# Ranking nanobody variants against a Holdemanella biformis nuclease-domain protein

The target is a Phage-Barnase-EndoU-ColicinE5/D-RelE like nuclease 4 domain-containing protein from Holdemanella biformis, possibly just one domain of it. The site addressed by this 120-residue nanobody (VHH) spans helices, a strand and nearby loops.

Target sequence: MYKPNERDKEIFRQRIIKGAQLFDKYLLHKEFIIITIDFEIYKVTFKKKEFLHLTGLTVNVGENLFYDLCKSSKISKNNINNFQRHNKNTLMTKTENINKLIKFIYADASTNLILKDFIMSSAPNRPFPCAIENSKENMVLAFAKTNNLGLKAKSLRKKTNNEIYTSSHLILAIFSKEENDALANSIVYIKNTRNLLECPNINEYVSIKILNKFIELK

Starting nanobody: EVQLLESGGGEVQPGGSLRLSCAASGFPISLSSDSWYRQAPGKQREWVSEIAIAGITFYAESVKGRFTISRDNAKNTLYLQMSSLRAEDTAVYYCAKYSLDDERGPFPHWGQGTLVTVKP

Predicted complex (target, then binder):
Amino acid sequence: MYKPNERDKEIFRQRIIKGAQLFDKYLLHKEFIIITIDFEIYKVTFKKKEFLHLTGLTVNVGENLFYDLCKSSKISKNNINNFQRHNKNTLMTKTENINKLIKFIYADASTNLILKDFIMSSAPNRPFPCAIENSKENMVLAFAKTNNLGLKAKSLRKKTNNEIYTSSHLILAIFSKEENDALANSIVYIKNTRNLLECPNINEYVSIKILNKFIELK
Amino acid sequence: EVQLLESGGGEVQPGGSLRLSCAASGFPISLSSDSWYRQAPGKQREWVSEIAIAGITFYAESVKGRFTISRDNAKNTLYLQMSSLRAEDTAVYYCAKYSLDDERGPFPHWGQGTLVTVKP
């Protein structure tokens, strides 16, 4: 078991504070509509209680309190347990990438891949409906089913060569909505406007206000 | 056709400031992710900063706290405000976008570049 020294705990603490603040500002309370170049549509969310799991840290507070303490900058080194389930390199990787989590959605989408029916090498009997591979960061973010026909971010891990998936797809577009809105009214990423207008049933996911912007570009 | 024209480069003393501009035409800058890159003599072109379609900004670690990316959608112009400049910031600066009508992966459109020289 890895025992972080005080310097490592402070590195982790600074990263999870910033990570929670970015998570709260850009990811929490939103649904993202991800459309692949093959016109497959994924509805993904980020949940408060999953933030701790995404960091990989072992802590002495519950999941929701952990998030709240991180967001408010009140998490202390004493909340990080003296013995960690993951090794140092794994935790340094996960905590570094928690600060970059928003890049999976907002910045790196042009090079990211959607991996369909993703299976982790470490848990071959637990498939995820999809994952996002971030090639620039050499990381994978896997999404699990929710009770509501959508998906939630669940596992953030280093990419390996041993993962199994049915297919991989470039992202055509990402839209966002507040969780209470019926249709997406914010643009997050667009690869190609011509192909987007050809997506079947896109009006079921994206507001006409947004779609009209693409028609006007033509 | 997409056109990008950088301006605002020049000579500056260490600790000085410059604002770079990138005038865009042929596409609305509000519908693309826009970036600044730089290339020092003898080095590979490196990423500096990005502003995503949603308005979120990202910075290379070497420039955080010193550079600010922004855009003016009405003028269709991207900006890079540089402050606390150092000798290692000397480079040709390029604006780039990953944009519309890219069928397969990220093919950025590049401007011609503007030279920034930080004198010792």

Numbering is sequential along each chain, with no antibody scheme applied. On the target, the site includes helical residues Y26, I102, K103, Y106 and L217, the strand from I187 to I190, and loop residues A107, D108, S110, T111, L170 and K191.

Nothing was measured in a lab: all structures were predicted, and each effect was judged from the computed interface. Each variant was built on the best design up to that point, called the template, and compared with it.

## R104W

R104, in the binder's CDR3, had no consistent contact with the target. Replacing it with tryptophan gave a loss in predicted affinity. The variant could not be placed reliably, and with no contact to lose at this position, the cause was unclear. The template stayed as it was.

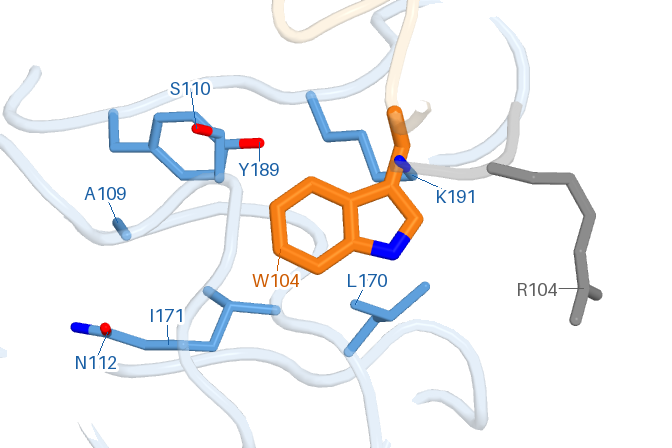
R104W laid onto the template's pose near target residues S110, L170, Y189 and K191, with the old side chain gray, the new one orange and the target's residues blue. These views use one predicted model apiece and draw its polar contacts as dashes; the discussion ignores those that don't recur across predictions.

## L31V

L31 in CDR1 rested against the target's L217. Against this target, L31V made for a worse predicted binder, so leucine stayed. The binding geometry became uncertain. Valine is also hydrophobic, but it is shorter and may not have reached L217.

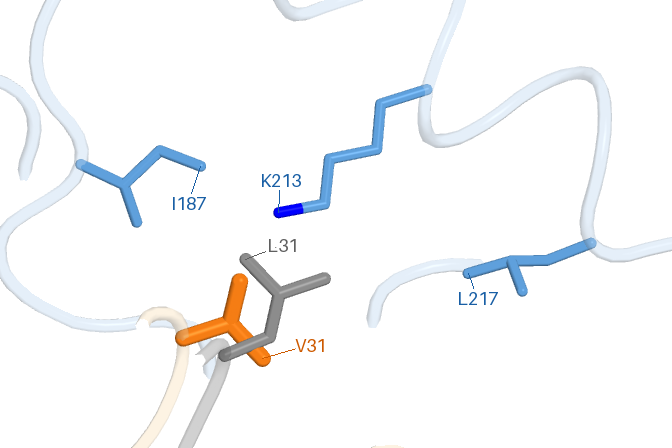
L31V with target residues I187, K213 and L217.

## L100Y and G105W

In CDR3, L100 only grazed the target's I190, K191 and T193, while G105 brushed its L170 and K191. The pair was expected to improve binding, and both replacements entered the template. Y100 now lay against target T193, and W105 against target L170 and K191. Added aromatic surface may have helped, but this variant could not assign the gain to either replacement.

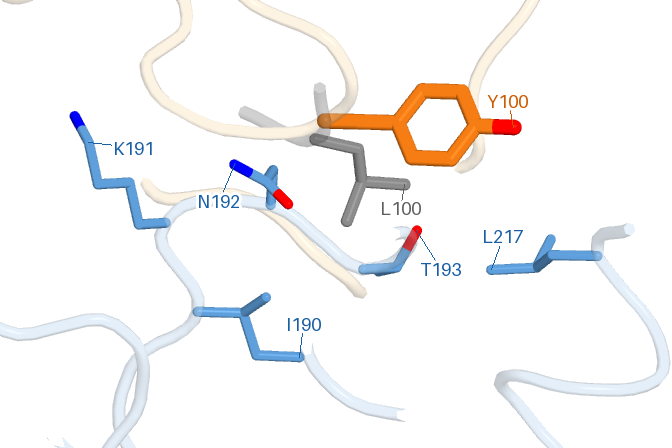
L100Y with target residues I190, K191, N192 and T193.

## S33K and W105T

S33 in CDR1 sat against the target's D108, and W105 against its L170 and K191. This variant showed a drop in predicted affinity and was set aside. No dependable pose emerged. Lysine beside an aspartate looks attractive on paper, but it may have been too long to fit; the threonine could also have been responsible.

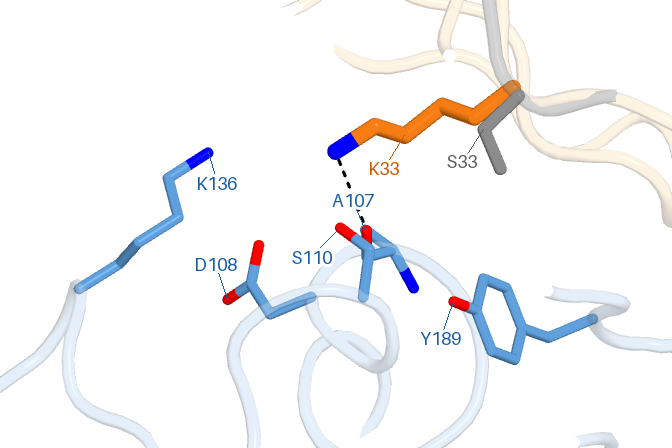
S33K with target residues A107, D108 and S110.

## F58Y

F58 in CDR2 nestled against the target's I102, K103 and A107. F58Y made for a far worse binder in the prediction, and phenylalanine was kept. The model found no convincing placement. Tyrosine adds only a hydroxyl, which suggests that the ring's tip had little spare room or no partner for a polar group.

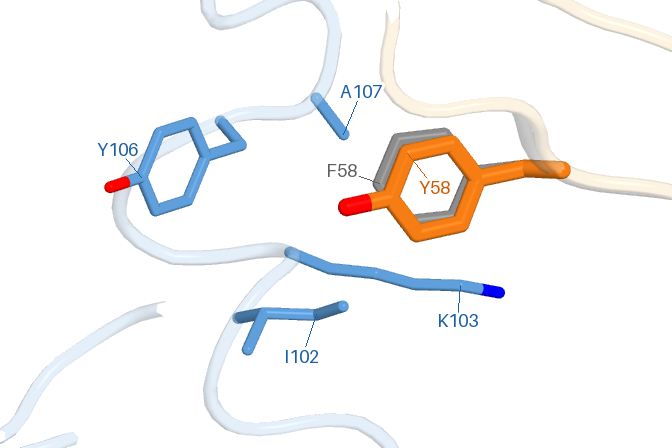
F58Y laid onto the template's pose, with target residues I102, K103, Y106 and A107.

## D34T

D34 in CDR1 had no persistent partner on the target. D34T was expected to strengthen binding and was carried forward. Threonine made no steady contact either, so the contacts did not explain the gain. Removing a charge or adding a beta-branched residue might have settled the nanobody's local structure.

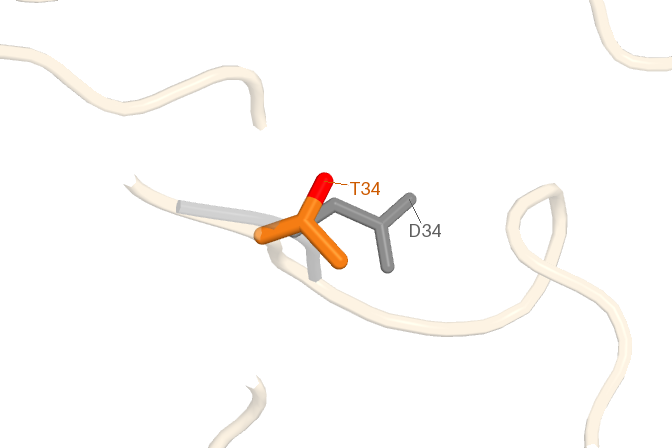
D34T, with no target residue close enough to be drawn.

## I53R and Y100R

I53 in CDR2 lay along the target strand from I187 to I190, while Y100, in the updated template, only skimmed target K191. The double arginine variant brought a large loss in predicted affinity and was dropped. Its pose was unresolved. A charge on that hydrophobic strand was probably costly, and R100 may have repelled target K191, but the effects could not be separated.

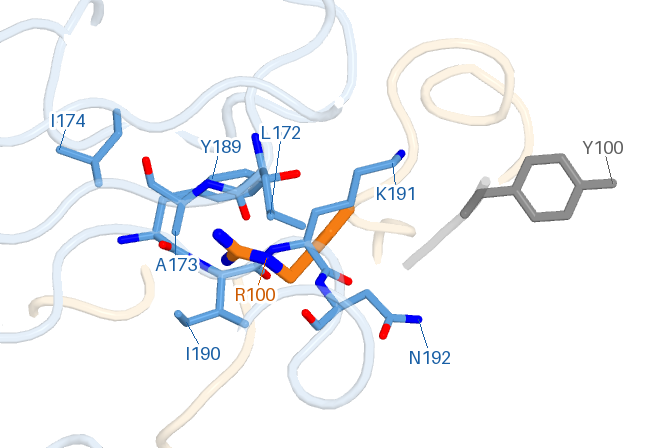
Y100R laid onto the template's pose, with target residues including Y189, I190, K191 and N192.

## I53D and D101Y

Here the strand-contacting I53 was replaced along with CDR3's D101, which lightly touched the target's K191 and N192. Together they made for a much worse predicted binder, and neither was kept. No reliable complex was modelled. Aspartate is short and costly to strip of water, so it plausibly suited the strand poorly, though D101Y may have contributed.

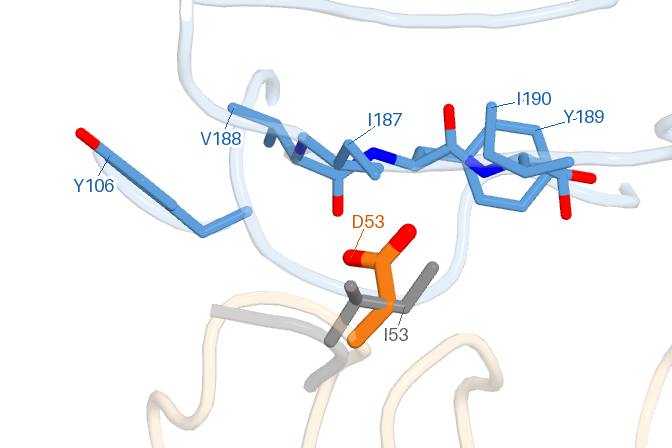
I53D laid onto the template's pose, with target residues Y106 and I187 to I190.

## I56Y

I56 in CDR2 leaned on two target tyrosines, Y26 and Y106. I56Y was expected to weaken binding greatly, so isoleucine remained. The nanobody no longer had a well-defined position. A third ring probably crowded a space suited to a compact aliphatic side chain.

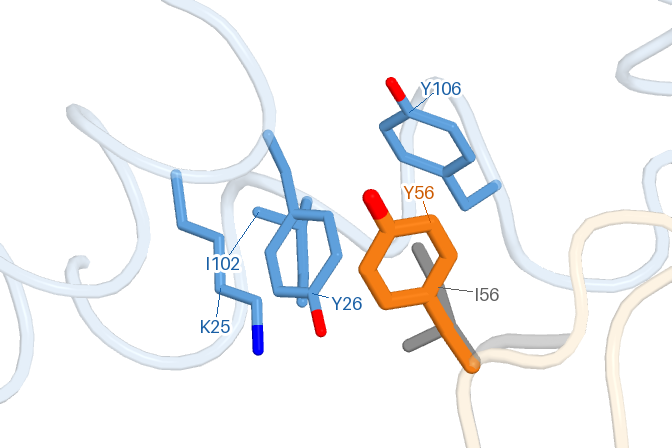
I56Y laid onto the template's pose, with target residues K25, Y26, I102 and Y106.

## F58E

In this template, F58 contacted the target's I102, K103, Y106 and A107. Glutamate produced a steep fall in predicted affinity and was not retained. There was no trustworthy pose to inspect. Any attraction to target K103 apparently could not repay losing the ring and putting a charge on a largely nonpolar patch.

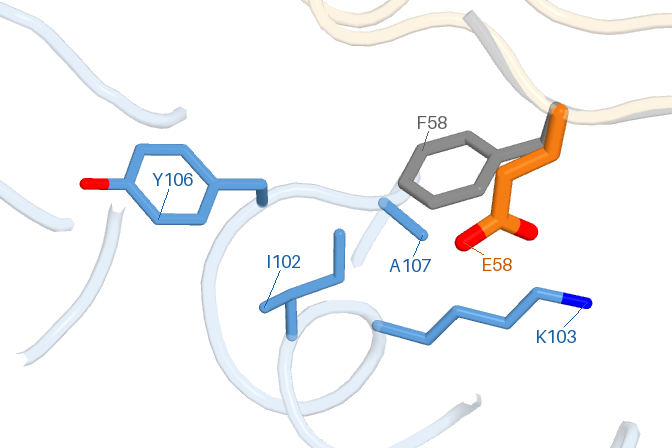
F58E laid onto the template's pose, with target residues I102, K103, Y106 and A107.

## F58M

The same phenylalanine, on the same target patch, was changed to methionine. F58M made for a far worse modelled binder, leaving the template unchanged. Again the placement was uncertain. Taken with tyrosine and glutamate, this suggested that the patch favored a flat, nonpolar ring, and that hydrophobicity alone was not enough.

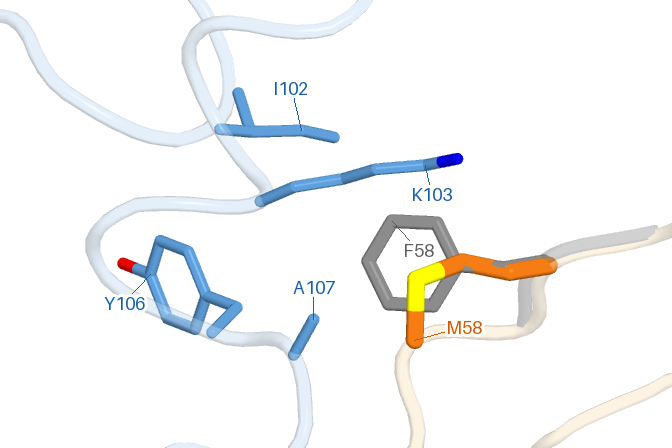
F58M laid onto the template's pose, with target residues I102, K103, Y106 and A107.

## S33W

S33, which adjoined the target's D108, was this time replaced on its own. S33W was expected to weaken binding sharply, and serine stayed. The prediction did not settle on a pose. Limited room would account for both this result and the lysine-containing variant.

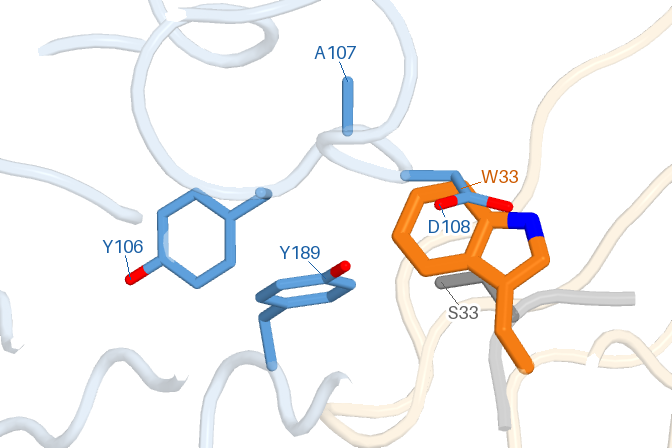
S33W with target residues Y106, A107, D108 and Y189.

## W105G

In the template carrying D34T, CDR3's W105 no longer held a steady target contact. Returning it to glycine gave a large gain in predicted affinity, and this variant became the template.

G105 had no steady contact either, but its neighbors shifted. Binder Y98 lost target D108 and gained target T111, while binder Y100 and P106 both picked up target L170. Less bulk or more backbone freedom may have let CDR3 sit better. Evidently, arriving in a favorable pair did not make the tryptophan worth keeping.

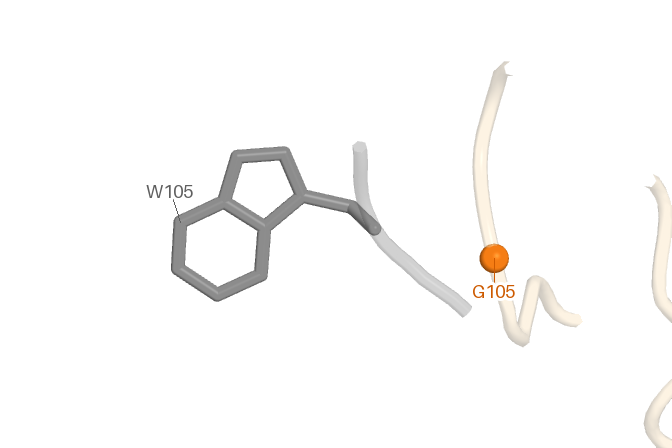
W105G with the old binder laid onto the new pose and no target residue close enough to be drawn.

## I53F and I56V

I53 covered the target's I187 to I190, and I56 met its Y26 and Y106. The two replacements made for a much worse predicted binder, so both isoleucines stayed. No clear binding mode remained. Both new residues were hydrophobic, which points to shape: too much bulk at 53, too little reach at 56, or both.

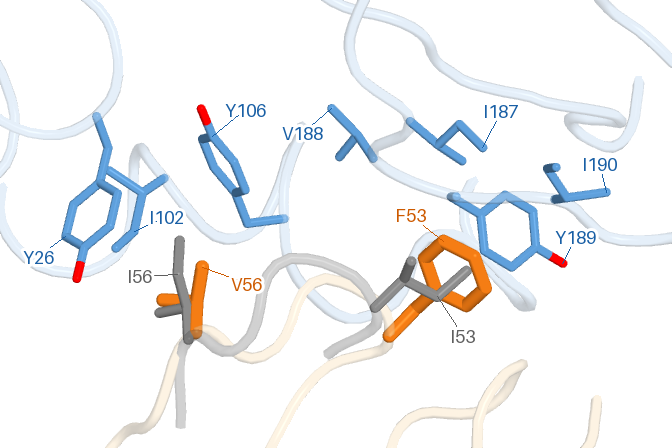
I53F and I56V with target residues Y26, Y106 and I187 to I190.

## A52L

A52 in CDR2 made only glancing contact with the target's Y106. A52L was expected to weaken binding severely and was discarded. Leucine did press against target Y106 and A107, but binder S33 lost target D108. Binder E50 also lost its contact with target A107 and its hydrogen bond to the backbone of target D108. The larger side chain seems to have acted as a wedge.

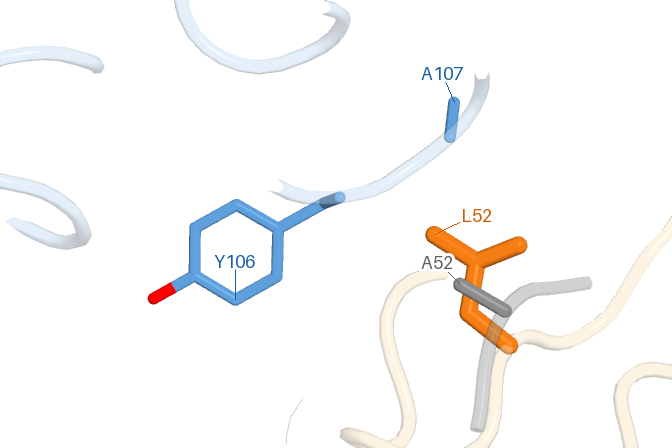
A52L with target residues Y106 and A107.

## P106W

P106 in CDR3 was tucked against the target's S110, T111 and L170. Tryptophan brought a large loss in computed affinity, so proline was kept. Of those partners, W106 retained only S110. Binder Y98 also lost target S110 and T111, and binder E50 lost target A107. Proline's small, rigid ring probably both fitted the surface and shaped the loop.

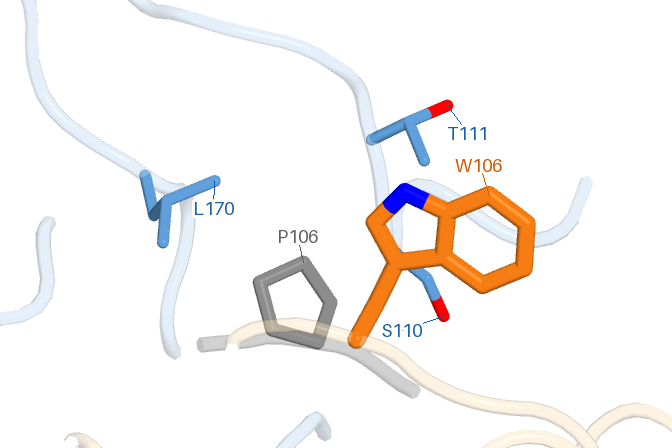
P106W with target residues S110, T111 and L170.

## E103D

E103 in CDR3 had no regular contact with the target. E103D made for an essentially unchanged binder in the prediction, and the template kept glutamate. Aspartate likewise found no steady partner, although binder P28 lost its contact with target L217. Keeping the charge at a noncontacting position probably disturbed little.

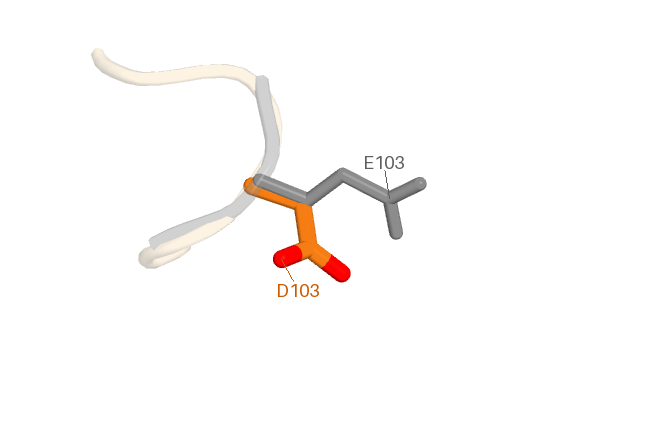
E103D, with no target residue close enough to be drawn.

## I53M

I53, spanning the target's I187 to I190, was here replaced alone. I53M was expected to weaken binding and was not adopted. Methionine held target Y189 and I190 but lost I187 and V188. Elsewhere, binder P28 lost target L217, and binder A54 lost target Y106. Branched isoleucine likely covered the strand better than a flexible, unbranched chain.

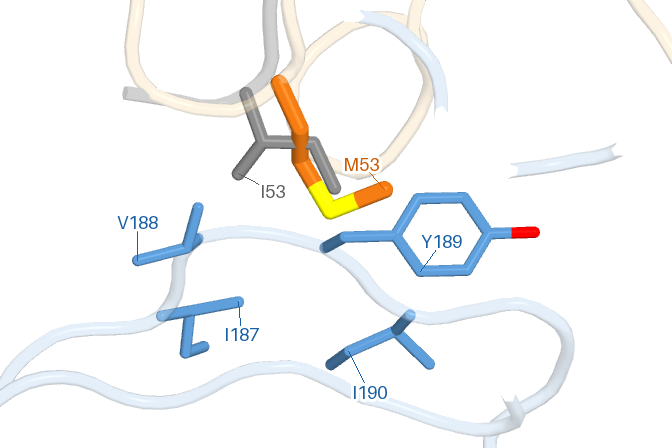
I53M with target residues I187, V188, Y189 and I190.

## The resulting design

The best design was the template established by W105G, which differed from the start only by D34T and L100Y. Its predicted binding was far better than the starting nanobody's, and its interface was modelled with confidence.

Final nanobody: EVQLLESGGGEVQPGGSLRLSCAASGFPISLSSTSWYRQAPGKQREWVSEIAIAGITFYAESVKGRFTISRDNAKNTLYLQMSSLRAEDTAVYYCAKYSYDDERGPFPHWGQGTLVTVKP

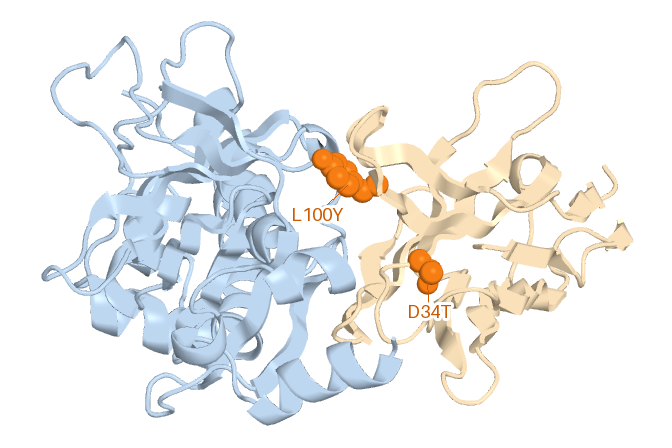
The whole final complex, with the target pale blue, the binder pale orange and the side chains from D34T and L100Y as orange spheres.

## What this target wants from a binder

The predictions favor a closely fitted hydrophobic CDR2: branched I53 on the target strand from I187 to I190, compact I56 against target Y26 and Y106, and the plain ring of F58 on target I102, K103, Y106 and A107. In CDR1, they favor leucine over valine at 31, against target L217.

Small residues are favored at binder positions 33 and 52, apparently letting binder E50 reach the backbone of target D108. In CDR3, Y98, Y100 and P106 together cover target S110, T111, L170 and K191, with glycine preferred to tryptophan at 105. Threonine is favored over aspartate at binder position 34 despite having no steady contact, while L100Y was never tested alone.

The predictions argue against extra bulk at binder positions 33, 52, 56 and 106, against tryptophan at 104 or 105, and against charge at 58 and probably 53. Even conservative replacements at the hydrophobic contacts lowered predicted affinity, so side chains there appear to need a matching shape as well as nonpolar character.